# Substitutions in a nanobody against a YdhG-like protein

A tyrosine in a helical segment marks the site examined here, on a YdhG-like domain-containing protein from Chloroflexota. Hydrophobic strand residues and loops bearing charged side chains make up much of the remaining surface. All structures and changes in binding described here were computed, and none was measured.

Target sequence: MAENNHQTFEAFLIHYPVSVQKLARNARTLIQAAMPASVEQFDPSANLIAYGLDRSYKGLVCGITLHKAYINIMFAQGASLPDPQGLLQGTGKLARHIRVERMADLEAPEIRSLLETALQRKTQ

Starting nanobody: DVQLVESGGGLVQPGGSLRLSCAASESISNILFLAWYRQGPGEQRELVAVISDDGSTDYADSVKGRFTISRDNAKNMVYLLMSNLRPEDTAVYYCNRWLGEPWGQGTQVTVSS

The predicted pose of the binder on its target:
Amino acid sequence: MAENNHQTFEAFLIHYPVSVQKLARNARTLIQAAMPASVEQFDPSANLIAYGLDRSYKGLVCGITLHKAYINIMFAQGASLPDPQGLLQGTGKLARHIRVERMADLEAPEIRSLLETALQRKTQ
Amino acid sequence: DVQLVESGGGLVQPGGSLRLSCAASESISNILFLAWYRQGPGEQRELVAVISDDGSTDYADSVKGRFTISRDNAKNMVYLLMSNLRPEDTAVYYCNRWLGEPWGQGTQVTVSS
Repeated sequence: MAENNHQTFEAFLIHYPVSVQKLARNARTLIQAAMPASVEQFDPSANLIAYGLDRSYKGLVCGITLHKAYINIMFAQGASLPDPQGLLQGTGKLARHIRVERMADLEAPEIRSLLETALQRKTQ
Repeated sequence: DVQLVESGGGLVQPGGSLRLSCAASESISNILFLAWYRQGPGEQRELVAVISDDGSTDYADSVKGRFTISRDNAKNMVYLLMSNLRPEDTAVYYCNRWLGEPWGQGTQVTVSS
């Protein structure tokens, strides 16, 4: 049920530095604004908050990985996303990420475009 | 950190079957996405199969219908049942969490006549 996700999110975050918590809260707001019906899941062992159409990997759209000094916004099939502004990093076959080290990194309007495209491809 | 150790590889003829095992050092019950990857000679590591914590599975197109991933949370095991093996399935196979590090040594599967 969605009603306890706020409490679970805060409990998940408390184990990270305050600066990382702030980045994660703002990234979460961006993701949820782009994907208001998304299913949010937590994996502390992977430092991961996952967002998708359902609980499955097939439905997985994106996620937040939390590190000691930064977060990444992860795109499960990011290699196939149009990225004219070059925000996506990574060299694997499928996954890409946006590295977020400071709040200013979250201000690029292209982040919303990437999120919306990733969602659209999962719903087509 | 969860350690994942692969085993069960070997030499097999085309059309044959093999079951790979992955033993976890800690409980896997709450890991969202457990996966098998493979890396052929000179190739990048590629995702082969994923099992989610709700039991749902997803497969690369190249193995769909031939491979089955499963997990046994009580035994902290992940499995990959490979059927109708082809020479192009030859690779080192790795078990990991999605986005996980480090990688284990893997287990070699060789499919040749």

Numbering runs sequentially along each chain and follows no antibody scheme. In the starting model, the nanobody's Phe33, Leu47, Val50, Ser52 and Trp98 gathered around target Tyr57, while its framework residues Gln44 and Glu46 met the target loop carrying Lys93. Each trial altered the best design so far, called the parent, and was compared with it.

Trial 1. L99F replaced a CDR3 leucine that rested against target Met74. The predicted effect on binding was an impairment. Phe99 kept Met74 and reached target Ala95, and nanobody Arg97 gained contact with target Ala46. These additions did not explain the loss, although the rigid ring may have fitted poorly beside the nanobody's bulky Trp98.

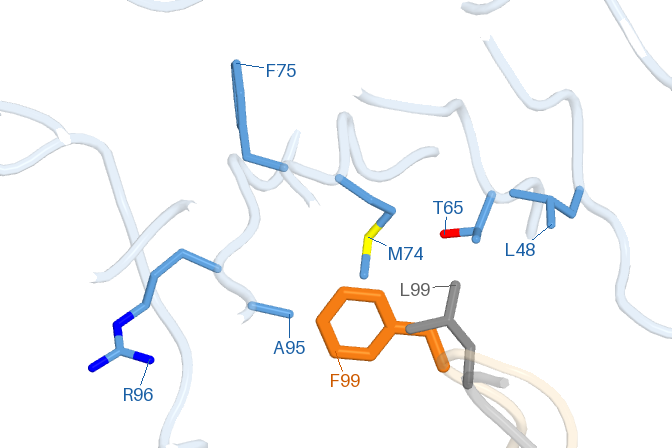
L99F near target Leu48, Met74 and Ala95, with the old side chain gray, the new one orange and target residues blue. The close-ups each come from a single predicted structure, whose polar contacts are dashed; the text follows the consensus of the predictions, so the two can differ.

Trial 2. W98L replaced the CDR3 tryptophan that lay against target Leu48, Tyr57, Leu60 and Ala76 and hydrogen-bonded to Tyr57. The substitution was predicted to preserve affinity, and the parent was kept. Leu98 retained only its packing against Tyr57, suggesting that the larger ring and its hydrogen bond brought little net benefit.

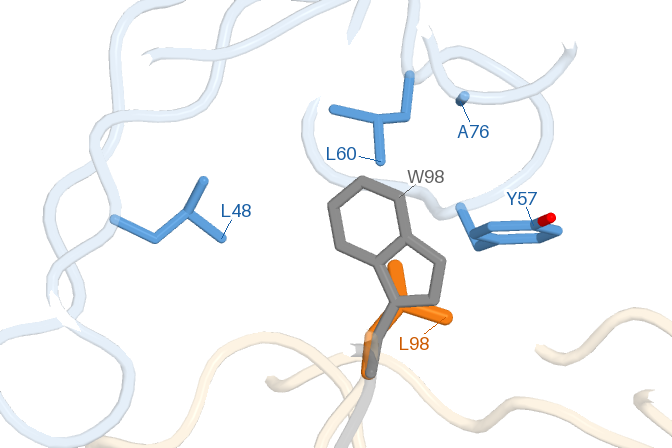
W98L with target Leu48, Tyr57, Leu60 and Ala76.

Trial 3. F33P+D53G+R97S altered every CDR. Phe33 had contacted target Ser56, Tyr57 and Leu60, Asp53 had formed a salt bridge with target Arg55, and Arg97 had hydrogen-bonded to the backbone of target Ser45. Predicted affinity fell sharply, and the variant was discarded. It could not be placed reliably on the target. Lost contacts or a backbone disturbed by proline and glycine may have contributed, but the effects could not be separated.

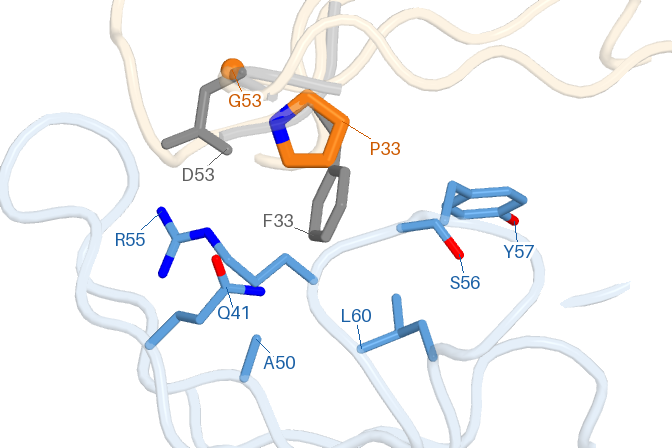
F33P and D53G laid onto the parent's pose, near target Arg55, Ser56, Tyr57 and Leu60.

Trial 4. D53S changed only the CDR2 aspartate paired with target Arg55. Modelled binding was enhanced, and the variant became the parent. Ser53 merely grazed target Gln41 and Arg55, so its contacts did not account for the gain. The salt bridge may not have repaid the cost of stripping water from the carboxylate.

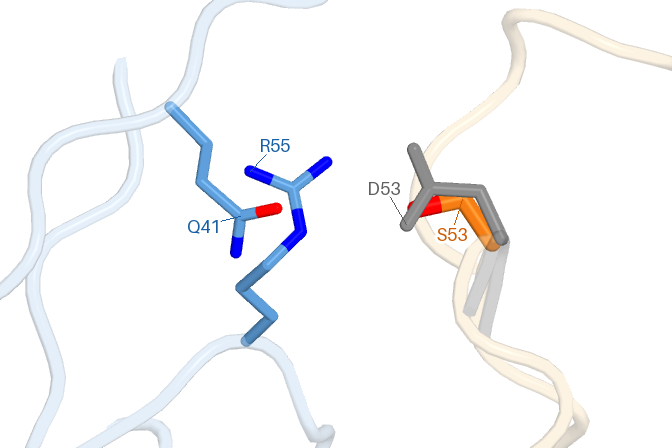
D53S with target Gln41 and Arg55.

Trial 5. W98L was applied to the Ser53 parent, in which Trp98 packed against target Leu48, Tyr57, Leu60 and Ala76. The predicted result was a wash, and the parent stood. Leu98 again touched Tyr57 alone, which suggested that a smaller hydrophobic side chain sufficed here.

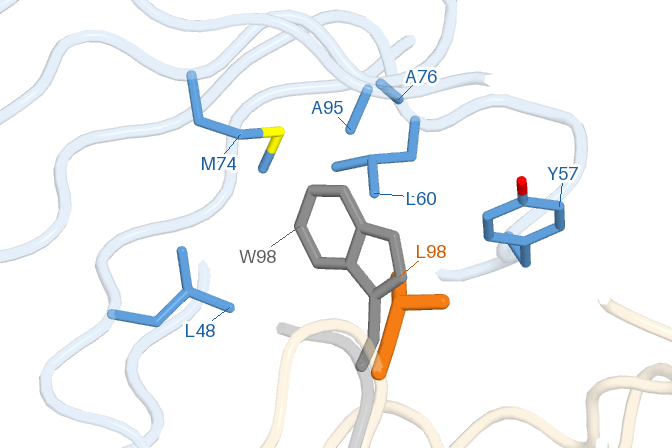
W98L among target Leu48, Tyr57, Leu60, Met74 and Ala76.

Trial 6. L99F was also applied to this parent, where Leu99 contacted target Met74. It was predicted to reduce affinity and was not adopted. Phe99 touched Met74 and target Ala95 as before. The repeated loss was consistent with a poor fit for the ring in a CDR3 that still held Trp98.

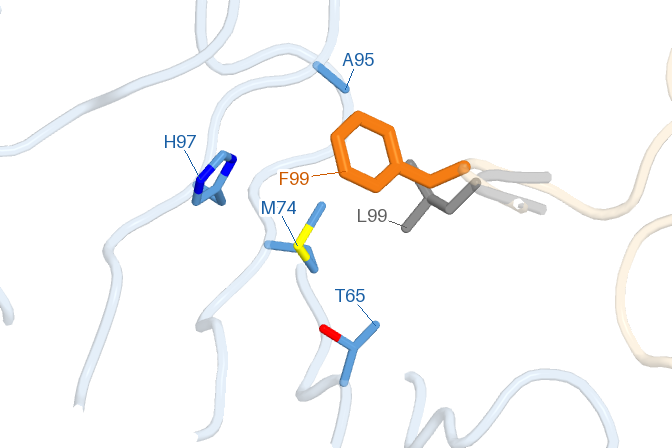
L99F with target Thr65, Met74, Ala95 and His97.

Trial 7. L32I+V50I+R97D changed three contact residues. Leu32 in CDR1 had lain along target Gln41, Phe42 and Asp43, with a backbone hydrogen bond to Asp43. Val50 in CDR2 had touched target Tyr57, and Arg97 had bonded to the target Ser45 backbone. Computed affinity dropped steeply, leaving the parent in place. Ile50 kept Tyr57, but Ile32 lost Phe42 and Asp97 only brushed target Ala46. Nanobody Gln44 also lost its bond to the target Thr91 backbone, and nanobody Asp58 left Tyr57. Aspartate cannot donate arginine's hydrogen bond, one plausible cause among several.

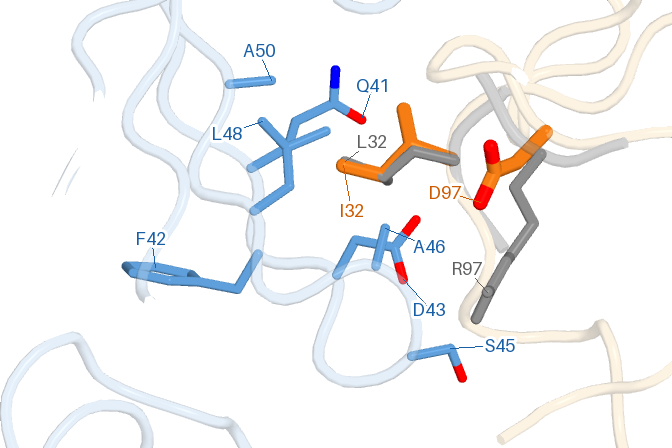
L32I and R97D with target Gln41, Phe42, Asp43, Ser45 and Ala46.

Trial 8. V50Y+D54H+R97L replaced residues that contacted target Tyr57, Arg55 and the Ser45 backbone, respectively. Predicted binding was greatly diminished, and the parent was retained. No dependable binding arrangement emerged. Tyr50 may have crowded target Tyr57, and Leu97 had no side-chain hydrogen-bond donor, but neither change was tested alone.

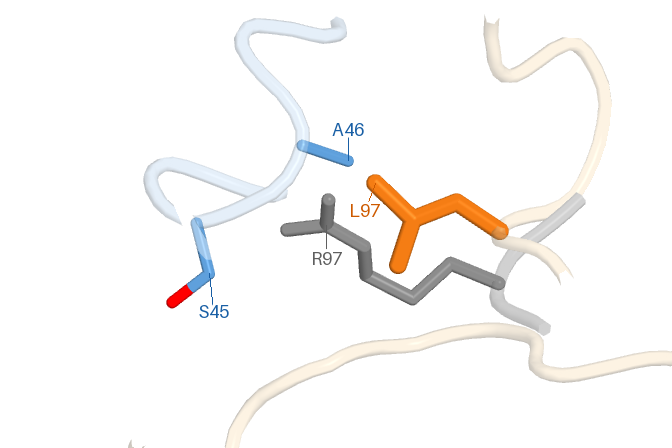
R97L with target Ser45 and Ala46.

Trial 9. L99N put a polar amide in place of the leucine against target Met74. The prediction was a wash, so Leu99 stayed. Asn99 maintained the Met74 contact, suggesting that size mattered more than hydrophobicity at this position in this parent.

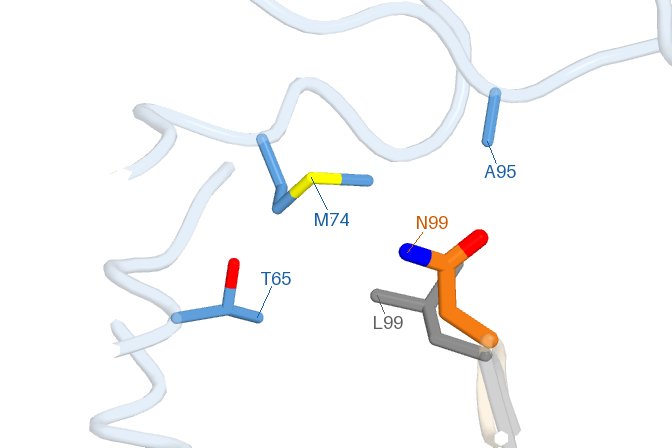
L99N with target Thr65, Met74 and Ala95.

Trial 10. I31T changed a CDR1 residue that only skimmed target Asp43 and Ser45. It was predicted to leave affinity about the same and was not carried forward. Thr31 made equally faint contacts, as would suit a peripheral position.

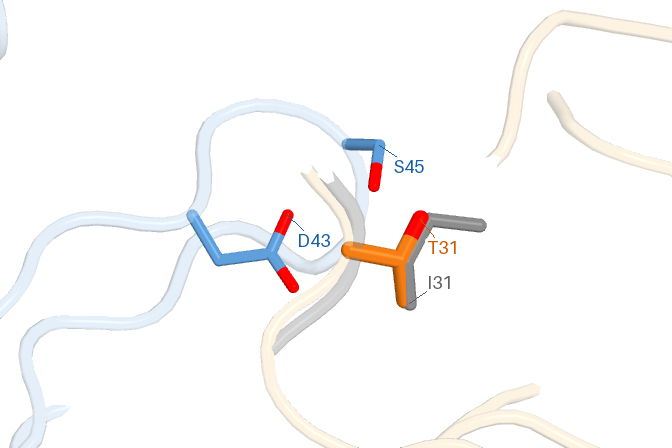
I31T with target Asp43 and Ser45.

Trial 11. L99I moved the branch point of the side chain touching target Met74. Predicted affinity stayed level, and the parent was unchanged. Ile99 added target Thr65 without evident benefit. Side chains close to leucine in size thus appeared interchangeable beside Trp98.

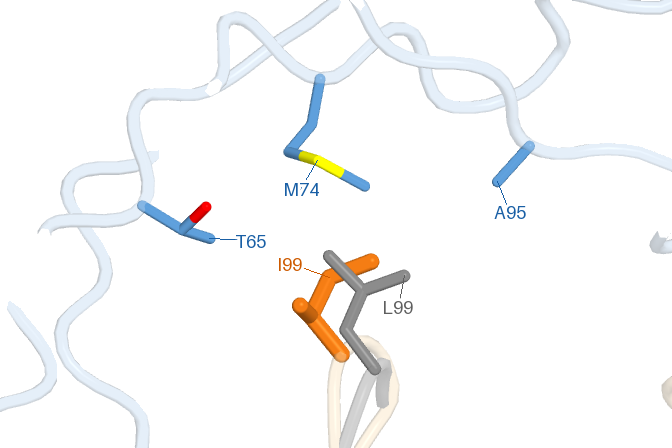
L99I with target Thr65, Met74 and Ala95.

Trial 12. L32N+F33H+R97S replaced the CDR1 pair covering target Gln41 to Asp43, Ser56, Tyr57 and Leu60, along with the arginine bonded to the target Ser45 backbone. Modelled binding was severely diminished, and the variant was dropped. Asn32 contacted only Asp43, with a hydrogen bond, His33 lost Ser56, and Ser97 scarcely reached target Ala46. The nanobody shifted, gaining framework contacts with target Asn47, Gly92 and Lys93 while its Ser52 and Asp54 released target Tyr57 and Arg55. The new contacts apparently could not offset the combined losses.

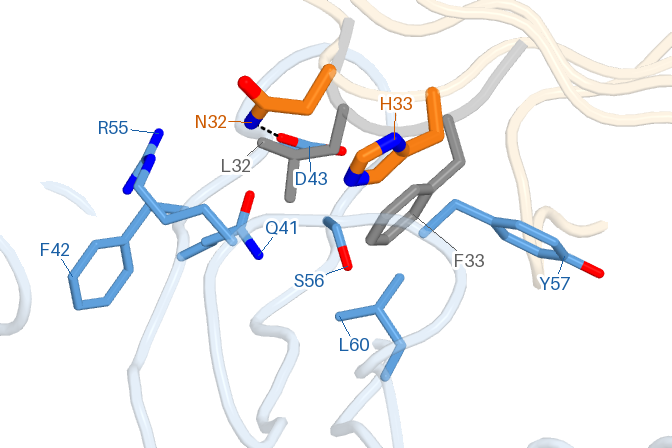
F33H and L32N with target Gln41, Phe42, Asp43, Tyr57 and Leu60.

Trial 13. S29L enlarged a CDR1 residue that had no stable contact with the target. The computed effect on binding was negligible, and Ser29 was kept. Leu29 found no lasting partner either, probably because the position lay too far from the target.

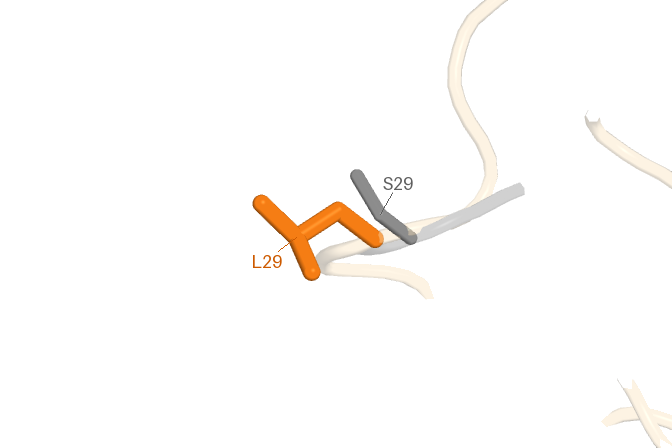
S29L, with no target residue close enough to be drawn.

Trial 14. N30G+W98L+L99F combined changes in CDR1 and CDR3. Asn30 had grazed target Asp43, Trp98 had covered target Leu48, Tyr57, Leu60 and Ala76, and Leu99 had touched target Met74. The combination was predicted to enhance affinity and became the parent. Gly30 remained marginal and Leu98 held Tyr57, while Phe99 now lay against target Leu48, Leu60, Met74, Ala76 and Ala95. Shrinking residue 98 may have opened this hydrophobic patch to the phenyl ring, which would explain why L99F had been unfavorable beside tryptophan. A contribution from N30G could not be excluded.

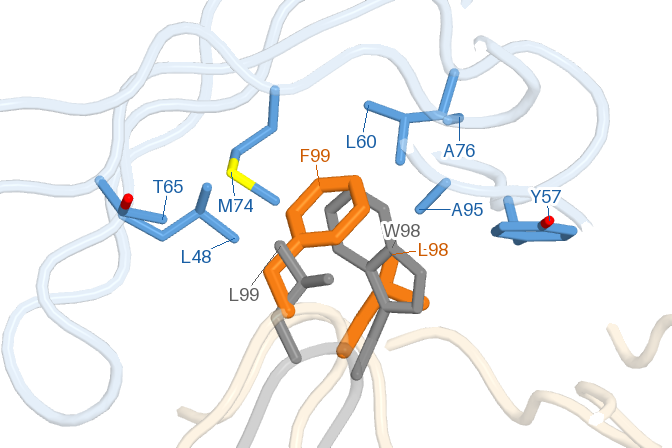
L99F and W98L with target Leu48, Tyr57, Leu60, Met74, Ala76 and Ala95.

Trial 15. S53K placed a positive charge where serine had lightly touched target Gln41 and Arg55. Expected affinity held level, and Ser53 was retained. Lys53 made no persistent contact, and nanobody Asp54 lost its packing against Arg55. Together with trial 4, this suggested that position 53 did not need to engage the target.

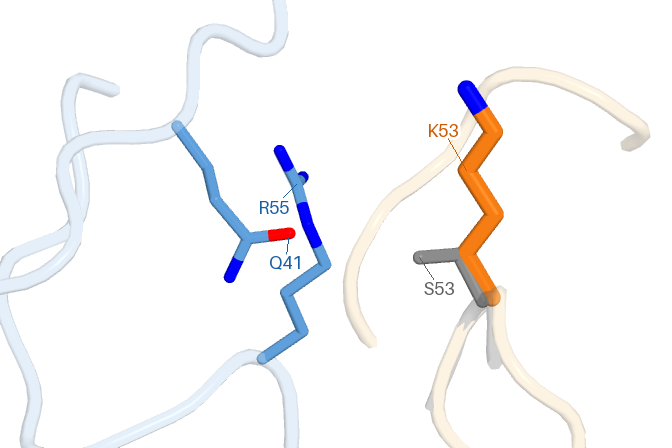
S53K with target Gln41 and Arg55.

Trial 16. L32Y+F33M+L98F altered the leucine along target Gln41 to Asp43, the phenylalanine against target Ser56, Tyr57 and Leu60, and the CDR3 leucine on Tyr57. Predicted binding was much diminished, so the parent stood. Tyr32 exchanged target Phe42 for Leu48 and Ala50, Met33 lost Leu60, and Phe98 gained it. Nanobody Glu46 formed a salt bridge with target Lys93, but nanobody Leu47, Ser52 and Asp54 lost their contacts with target Leu94, Tyr57 and Arg55. The added rings may have overfilled the interface, though no substitution could be singled out.

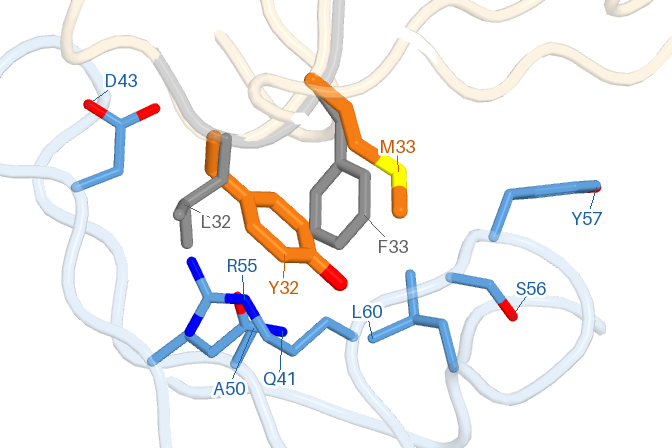
L32Y and F33M with target Gln41, Asp43, Ala50, Tyr57 and Leu60.

Trial 17. S56D changed the nanobody's CDR2 Ser56, which made glancing contact with the target's own Ser56. The predicted result was a wash, and the parent was kept. Asp56 remained peripheral. Nanobody Asp54 traded packing for a salt bridge with target Arg55, while nanobody Ser52 and Asp58 lost hydrogen bonds to the backbone of target Tyr57 and Lys58. The gain and losses may have cancelled.

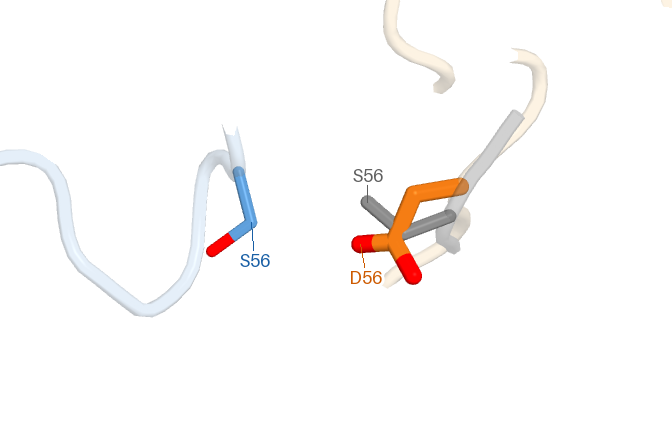
S56D in the nanobody, beside target Ser56.

The best design came from trial 14 and carried N30G+D53S+W98L+L99F. It was predicted to bind far better than the starting nanobody, with a confidently modelled interface.

Final nanobody: DVQLVESGGGLVQPGGSLRLSCAASESISGILFLAWYRQGPGEQRELVAVISSDGSTDYADSVKGRFTISRDNAKNMVYLLMSNLRPEDTAVYYCNRLFGEPWGQGTQVTVSS

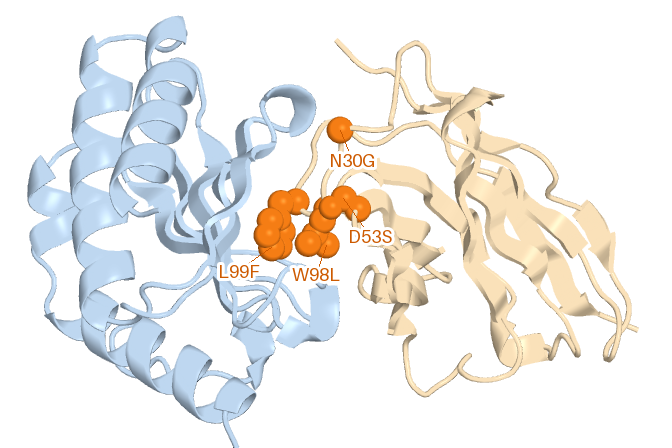
The final complex, with the target pale blue, the nanobody pale orange and side chains that differ from the start as orange spheres.

The predictions favored hydrophobic packing around target Tyr57, supplied by nanobody Phe33, Leu47, Val50 and Leu98. They also favored an aromatic ring at position 99 on the target patch of Leu48, Leu60, Met74, Ala76 and Ala95, but only in the design with the smaller Leu98 and with Gly30. Nanobody Leu32 lay along target Gln41 to Asp43, and the long donor side chain of Arg97 reached the target Ser45 backbone. Nanobody Ser52 and Asp58 bonded to the backbone of target Tyr57 and Lys58, and framework Gln44 and Arg45 to that of target Thr91 to Lys93. At position 53, serine or lysine was preferable to aspartate, while positions 29, 31 and 56 tolerated the changes tried. The predictions argued against placing Phe99 beside Trp98 and against counting on a salt bridge to target Arg55. Every variant that replaced nanobody Leu32, Phe33, Val50 or Arg97 was also predicted to bind far worse, although none of these residues was changed alone.